Student: The target is an ArsR family transcriptional regulator from Serinicoccus hydrothermalis.

Target sequence: MMNRLGRAMADPTRSRILMTLLERPAYPAELARDLDLTRSNVSNHLACLRDCGIVVGEPEGRQTRYEITDAHLARALNALVETTLAVDEDAPCLDPACPVQGCCESAGEMR

Starting nanobody: QVQLQESGGGLVQAGGSLRLSCAASGSTDSIIDTGWYRQAPGKEREFVAGIDRRGRTDYADSVKGRFTISRDNDTVYLQMNSLKPEDTAVYYCAAYAPVGDDPYAEEEYWGQGTQVTVSS

Computed backbone of the complex, before any changes:
């Protein structure tokens, strides 16, 4: 459970989509425009989030409106977003063997 | 109405190349985005690459630098280089088109798929 949730949130594009859905429900077309992504890419990430149980799609005619699955999950995710990690942003990661992507890379070298 | 037909799949050795084609027919002027997806046995379908009407492209991290999506009129191509056994899957193309005046209404069209097999 924890590892699957972590992998779902670890993608930068998927995280931006999730952040938008924390603020409001949205359609794939809105997400593609607001985040400057192809519709195909947005659809892939939404399917991933849905299959992980993080979002639910509600059919509305020919469209699907996506939102966070549960209000308690939304509160937990918002609390994570508001959390400040106990790291010095000016200090580089000290472990070159760290397997966590984006953790030990130079500032501004995110994918 | 839009119909999509994939072609170009086949068997190739690791390190090799293939080019997939997605030919669109019918009301193709309405297409705003076309993408490639793949599904390996026992796995979920995953995004590979997408291209919109303006020519902007997106790629899955697993294929960046190896695959190139492009469009020529009503045909979208996926050039696949440096193929790995992990790229073995059925590849599908999908197209999205708006419906009427509703900014959120759209049609989704899919091809039938083409098999790509990469041997070690």
């Amino acid at each position: 459970m924890m590892n699957r949730l972590g992998r779902a949130m670890a993608d930068p594009t998927r995280s931006r989509i999730l952040m938008t859905l924390l603020e409001r429900p949205a359609y794939p077309a809105e997400l593609a425009r607001d985040l400057d992504l192809t519709r195909s890419n947005v659809s892939n990430h939404l399917a991933c989030l849905r299959d992980c149980g993080i979002v639910v799609g509600e059919p509305e005619g020919r469209q699907t409106r996506y939102e966070i699955t549960d209000a308690h999950l939304a509160r937990a995710l918002n609390a994570l977003v508001e959390t400040t990690l106990a790291v010095d942003e000016d200090a580089p990661c000290l472990d070159p063997a760290c397997p966590v992507q984006g953790c030990c890379e130079s500032a501004g070298e995110m994918r | 109405q839009v119909q999509l037909q994939e072609s170009g799949g086949g068997l190739v050795q690791a390190g090799g190349s293939l080019r997939l084609s997605c030919a669109a027919s019918g009301s193709t002027d309405s297409i705003i985005d076309t993408g490639w997806y793949r599904q390996a046995p026992g796995k979920e379908r995953e995004f590979v690459a997408g291209i919109d009407r303006r020519g902007r492209t997106d790629y899955a991290d697993s294929v960046k630098g190896r695959f190139t999506i492009s469009r020529d009129n009503d045909t979208v191509y996926l050039q696949m280089n440096s193929l790995k056994p992990e790229d073995t899957a059925v590849y599908y193309c999908a197209a999205y088109a708006p419906v009427g005046d509703d900014p959120y209404a759209e049609e989704e069209y899919w091809g039938q798929g083409t098999q790509v097999t990469v041997s070690s």

Tutor: All structures and outcomes here are computed, and none has been measured.

Student: The first trial mutates the nanobody, numbered sequentially, with D33S and G35L in CDR1 and I51V in CDR2. What happens?

Tutor: The start has no reliable pose, so these residues have no assignable contacts. The variant ranks about the same and also lacks one. The start remains the parent sequence.

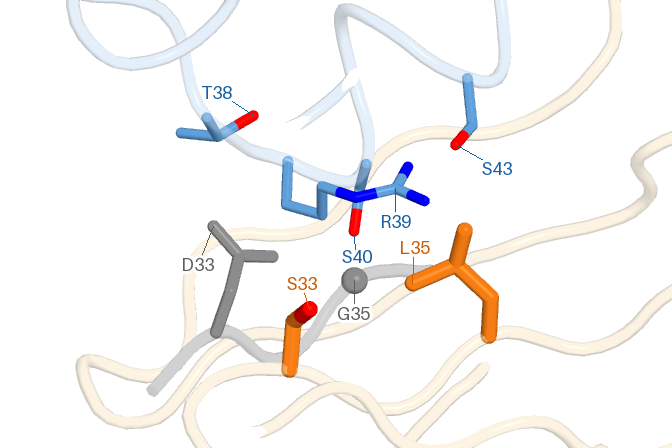
D33S and G35L with target Thr38, Arg39, Ser40 and Ser43; close-ups show old side chains gray, new ones orange and target residues blue. Here and below, any dashes link polar atoms that lie close in one sampled model; the description keeps to bonds found in a majority of the models.

Student: What about S30R in CDR1 with D102G in CDR3?

Tutor: Again there are no earlier contacts to compare. The pair scores above the parent sequence and replaces it. A pose emerges, but Arg30 has no lasting contact and Gly102 only grazes target Gln63, so their contacts don't explain the gain.

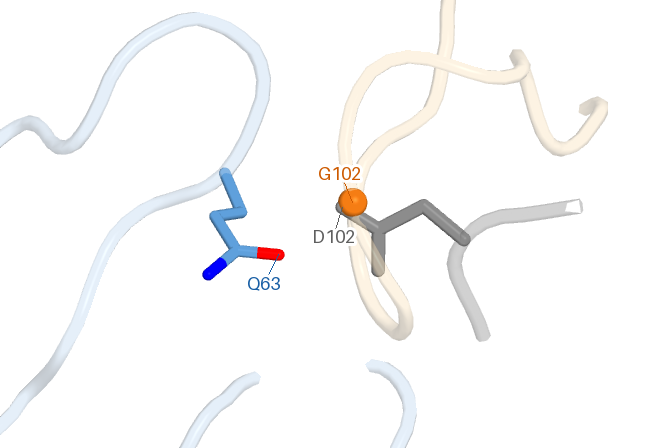
D102G with target Gln63.

Student: Next come Y96F, P103E and E106A, in CDR3. What do the old residues touch?

Tutor: Tyr96 rests on target Arg39 and Ser40 and hydrogen-bonds to Ser43, while Pro103 brushes Gln63. Glu106 forms a salt bridge with target Arg39 and a backbone-to-backbone hydrogen bond with Arg62. The variant ranks far worse, with no dependable pose. Losing the hydroxyl or the charge could be responsible.

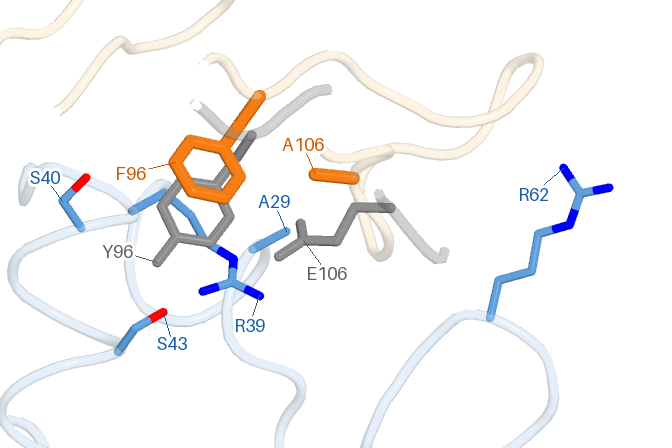
Y96F and E106A with target Arg39, Ser40, Ser43 and Arg62.

Student: Arg56 in CDR2 forms a salt bridge with target Asp36. How does R56N fare?

Tutor: The modelled interface improves, and the mutation is kept. Asn56 lies against target Asp36 and hydrogen-bonds to its backbone, while binder Arg54 gains hydrogen bonds to the backbone of target Ala32, Arg33 and Leu37. The shorter, neutral side chain may let Arg54 settle.

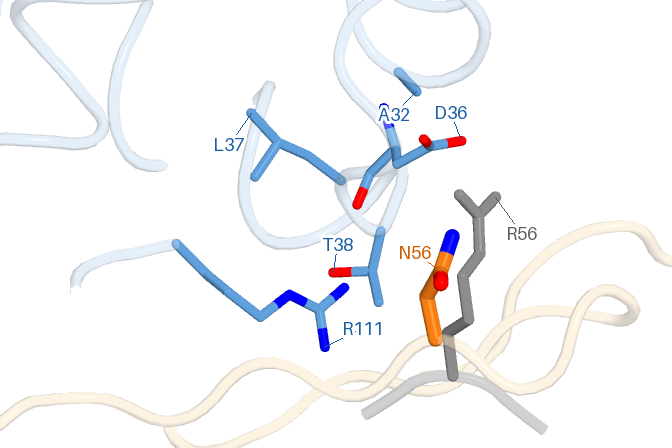
R56N with target Ala32, Asp36 and Leu37.

Student: And reversing that with N56R, alongside D52N?

Tutor: Asn56 has that backbone bond, and binder Asp52 skims target Leu37 and Thr38. The score is about level, so the parent sequence stays. Asn52 still skims Thr38. Arg56 keeps the bond and regains its salt bridge, but binder Arg54 loses its links to target Ala32, Arg33 and Asp36. Perhaps the arginines compete for this patch.

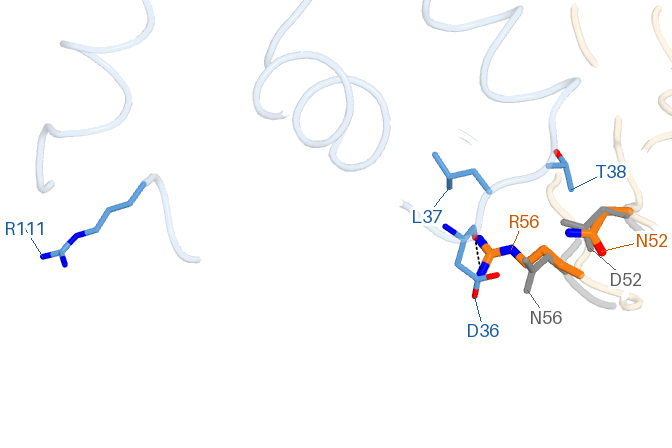
N56R and D52N with target Asp36, Leu37 and Thr38.

Student: Gly50 in CDR2 only just reaches target Thr38. What does G50R do?

Tutor: It is predicted to impair binding severely, leaving no reliable pose. There is probably too little room for a long, charged side chain.

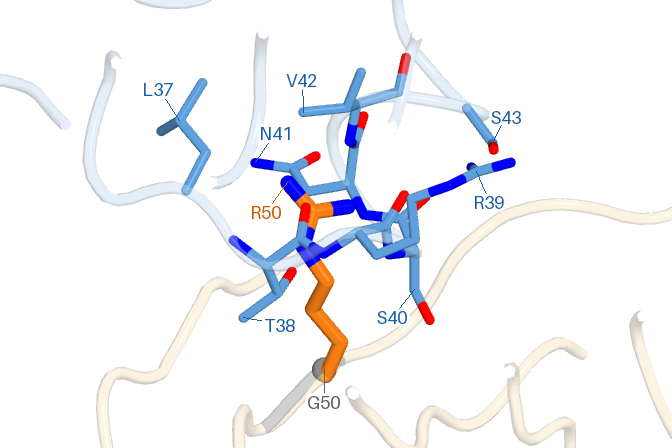
G50R overlaid on the parent's pose, with target Thr38, Ser40 and Asn41.

Student: What about D33K?

Tutor: Binder Asp33 sits against target Thr38 and Arg39, hydrogen-bonding to the backbone of Arg39 and Ser40 and to the Ser40 side chain. The mutant scores far below the parent sequence and has no settled pose. Exposed backbone NH groups near a helix's start suit a carboxylate, and lysine cannot accept their hydrogen bonds, which likely explains it.

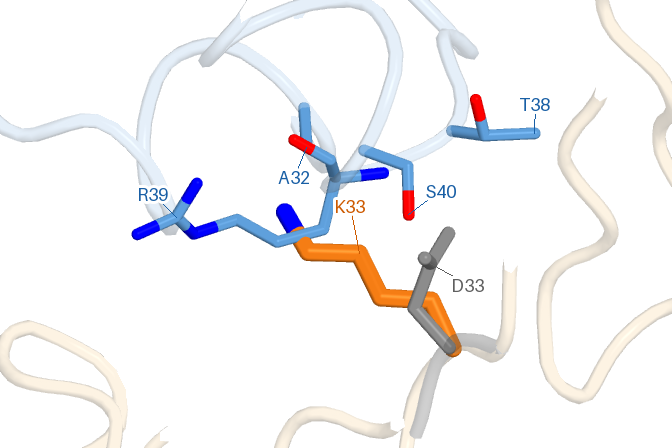
D33K overlaid on the parent's pose, with target Thr38, Arg39 and Ser40.

Student: Now Y96H and Y104W?

Tutor: Tyr96 leans on target Arg39 and Ser40. Tyr104 covers target Tyr27, Ala29, Glu30 and Gln63, and its backbone hydrogen-bonds to Gln63. The pair is superior by the score and carries forward. His96 retains Arg39, while Trp104 preserves the tyrosine's contacts and adds target Arg33. The larger ring may cover this surface better, though either mutation could be responsible.

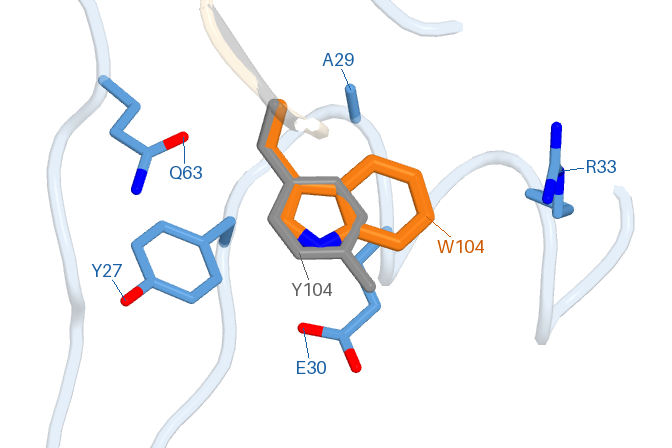
Y104W with target Tyr27, Ala29, Glu30, Arg33 and Gln63.

Student: How about W104Y, A105Y and E106A?

Tutor: Trp104 covers that surface, Ala105 touches target Arg62 and bonds to Gln63 through its backbone, and Glu106 pairs with target Arg39. The modelled interface deteriorates sharply, and no clear pose remains. Tyr104 was tolerated earlier, so bulk at 105 or the missing salt bridge seems likelier to blame.

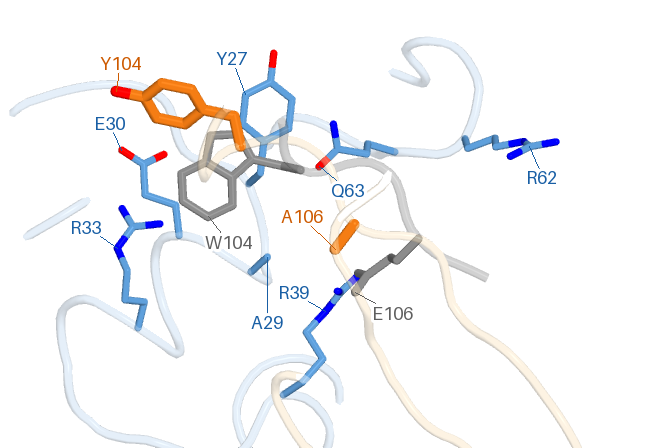
W104Y and E106A with target Tyr27, Arg33, Arg39, Arg62 and Gln63.

Student: Asp58 in CDR2 touches target Thr38 and Asn41, hydrogen-bonding to Thr38's side chain and backbone. What follows from D58Q?

Tutor: It ranks far worse. Gln58 still touches both, but hydrogen-bonds to Asn41 instead, and binder Arg54 loses its bonds to the target backbone. The longer side chain may shift CDR2.

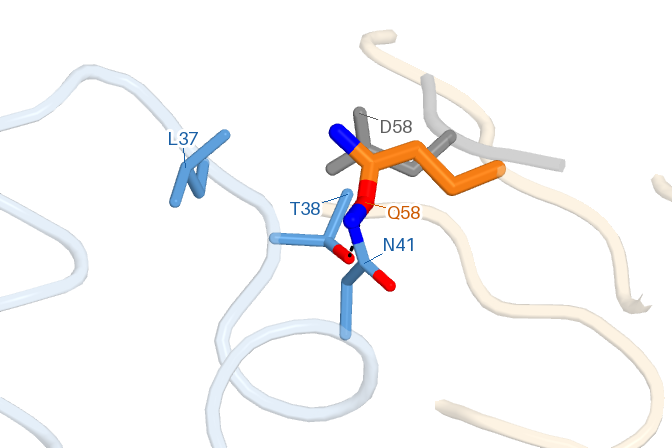
D58Q with target Leu37, Thr38 and Asn41.

Student: Pro103 has only a glancing contact with target Gln63. What about P103E alone?

Tutor: The ranking is essentially unchanged, and the parent sequence stands. Glu103 is just as peripheral, which suggests it was not the problem in the earlier triple mutant.

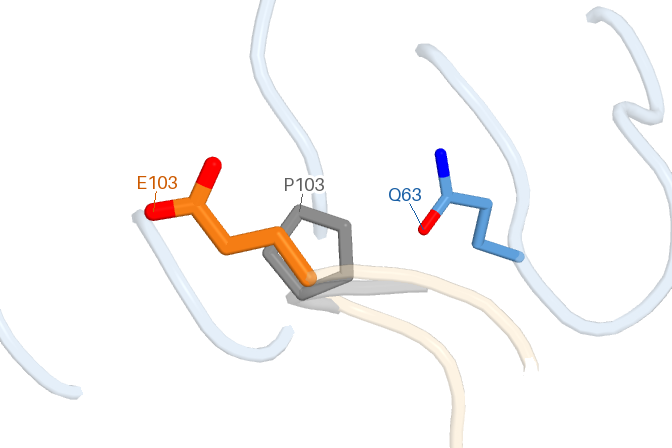
P103E with target Gln63.

Student: And E106L with E107R?

Tutor: Binder Glu106 and Glu107 form salt bridges with target Arg39 and Arg62, respectively. The variant is far inferior by the score, without a trustworthy pose. Removing both acids and adding a positive charge beside these arginines is the probable cause.

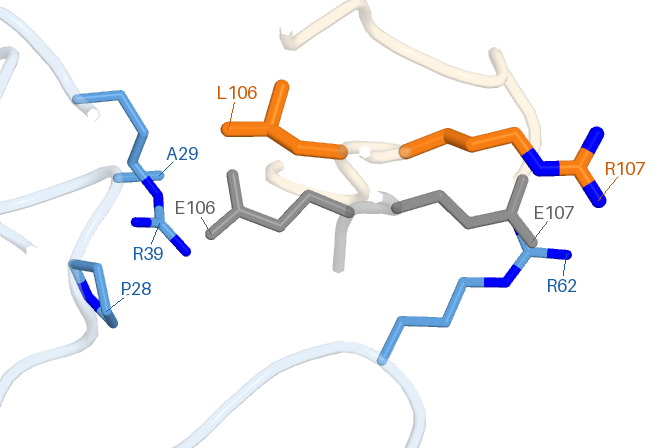
E106L and E107R with target Arg39 and Arg62.

Student: What happens with D33G and G50K?

Tutor: Asp33 hydrogen-bonds to target Arg39 and Ser40, and Gly50 lies just within reach of Thr38. Predicted binding falls steeply, and the pose becomes uncertain. Either could suffice, since glycine removes the carboxylate and lysine may crowd position 50 as arginine seemed to.

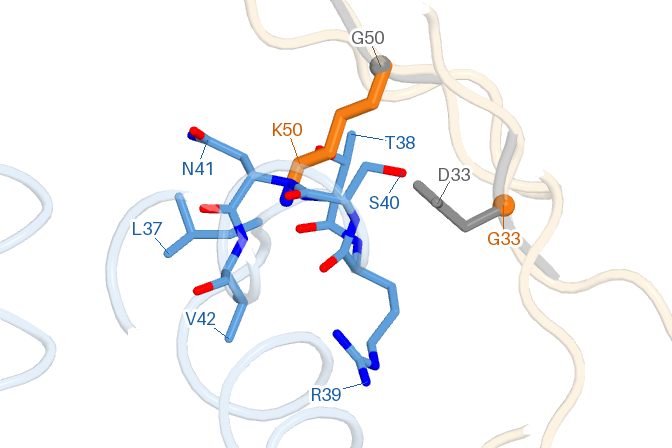
D33G and G50K overlaid on the parent's pose, with target Thr38, Arg39 and Ser40.

Student: D58E keeps the charge of Asp58, which bonds to target Thr38. How does it compare?

Tutor: It scores far below the parent sequence, with no reliable pose. Glutamine and glutamate are both a carbon longer than aspartate, so length appears to matter even when charge is preserved.

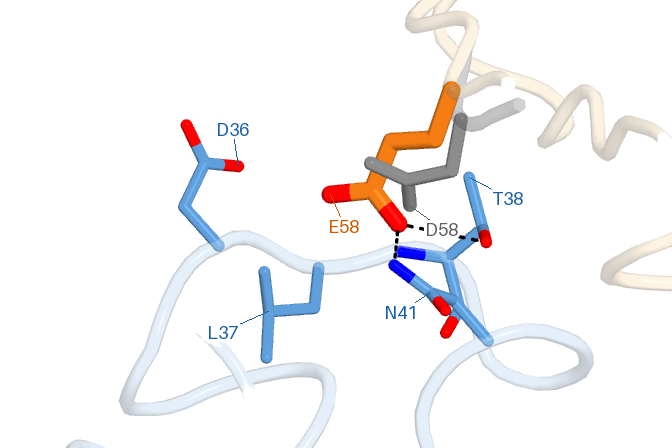
D58E with target Thr38 and Asn41.

Student: Next are P98Y, P103E and A105S, all in CDR3.

Tutor: Pro98 has no persistent contact, Pro103 grazes target Gln63, and Ala105 touches Arg62 and bonds to Gln63. Together the mutations are predicted to improve binding, and all are kept. Tyr98 reaches target Ala29, Glu103 stays peripheral, and Ser105 retains Arg62 without the Gln63 bond. Binder Ile32 and His96 gain contact with target Arg39 and Ser40, respectively, and binder Asp61 no longer sits near the like-charged target Asp11. The added packing may help, but no single mutation can take the credit.

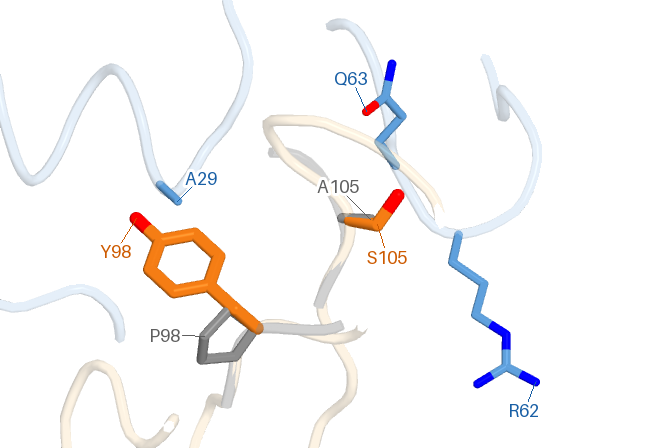
A105S and P98Y with target Ala29, Arg62 and Gln63.

Student: What about I32L, G50Y and W104F?

Tutor: Ile32 rests on target Arg39, Gly50 brushes Thr38, and Trp104 spans the surface around Tyr27 and Gln63. This variant ranks far worse and lacks a credible pose. Crowding at 50 would fit earlier trials, though the other mutations may contribute.

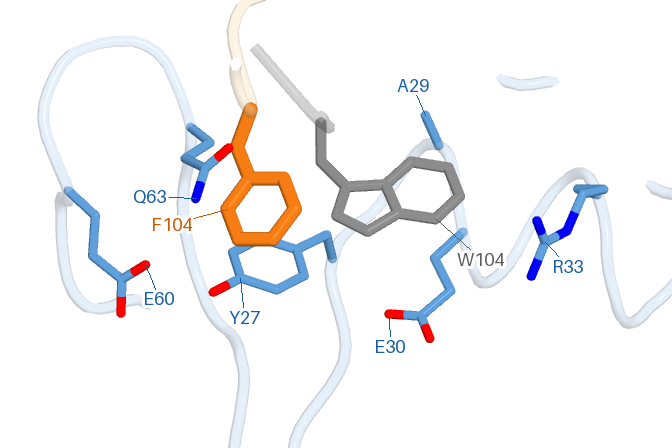
W104F overlaid on the parent's pose, with target Tyr27, Ala29, Glu30, Arg33 and Gln63.

Student: And G50S, at that same glycine beside target Thr38?

Tutor: It scores above the parent sequence and takes its place. Ser50 nestles against Thr38 and hydrogen-bonds to it, although some contacts elsewhere lapse, including binder Arg54's bond to target Leu37. A small hydroxyl apparently fits where larger groups cannot.

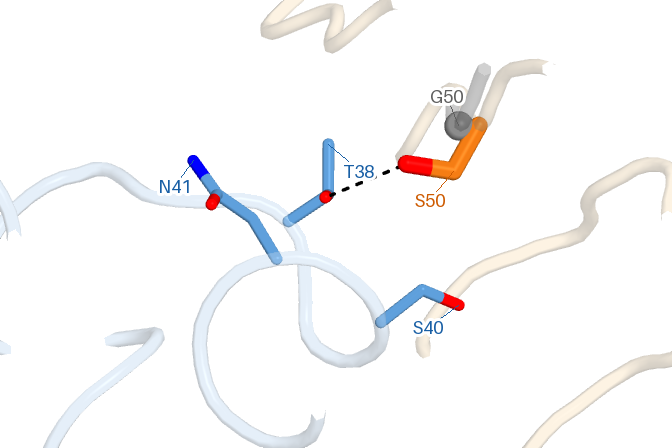
G50S with target Thr38, Ser40 and Asn41.

Student: What does R54L do?

Tutor: Binder Arg54 hydrogen-bonds to the backbone of target Ala32 and Arg33 and forms a salt bridge with Asp36. The modelled interface deteriorates greatly, leaving no dependable pose. Leucine's side chain offers neither hydrogen bonds nor charge, which probably accounts for it.

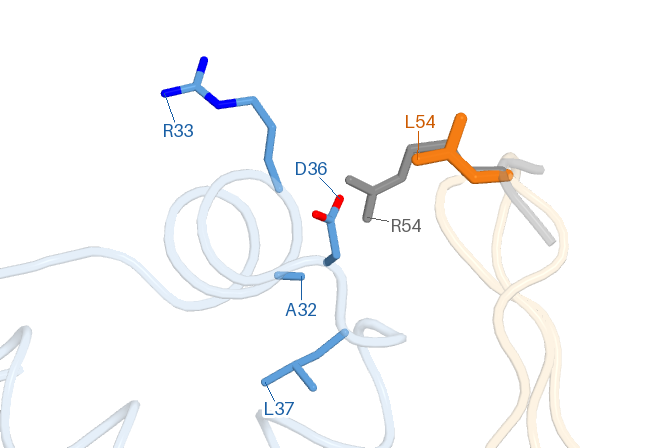
R54L overlaid on the parent's pose, with target Ala32, Arg33 and Asp36.

Student: Which design is best overall?

Tutor: The one carrying S30R, G50S, R56N, Y96H, P98Y, D102G, P103E, Y104W and A105S. It ranks far better than the start, and its interface is predicted with confidence.

Final nanobody: QVQLQESGGGLVQAGGSLRLSCAASGSTDRIIDTGWYRQAPGKEREFVASIDRRGNTDYADSVKGRFTISRDNDTVYLQMNSLKPEDTAVYYCAAHAYVGDGEWSEEEYWGQGTQVTVSS

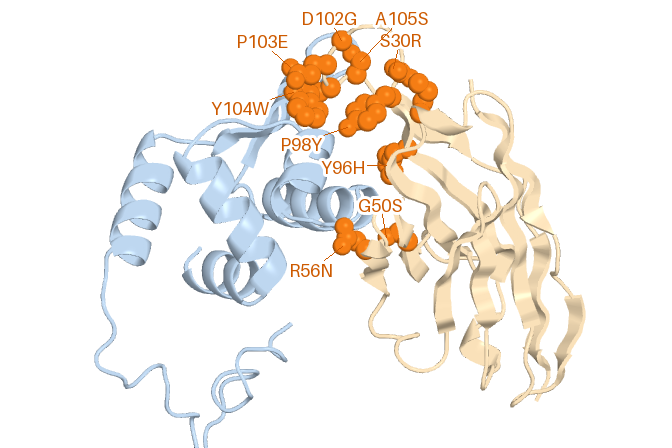
The final complex, with the target pale blue, the binder pale orange and side chains that differ from the start as orange spheres.

Student: So what does this target want from a binder?

Tutor: The predictions favor short polar side chains around target Thr38 to Asn41: binder Asp33, Ser50 and Asp58. They favor Arg54 for target Asp36 and the nearby backbone, with Asn56 alongside. In CDR3, they favor aromatic Trp104 and Tyr98 around target Ala29, His96 against Arg39, and acidic Glu106 and Glu107 facing Arg39 and Arg62, although these were only changed in combinations. Position 103 accepts proline or glutamate. The predictions argue against bulk at 50, lengthening Asp58, replacing Asp33 with lysine, making 54 hydrophobic, and stripping the acids that face the target's arginines.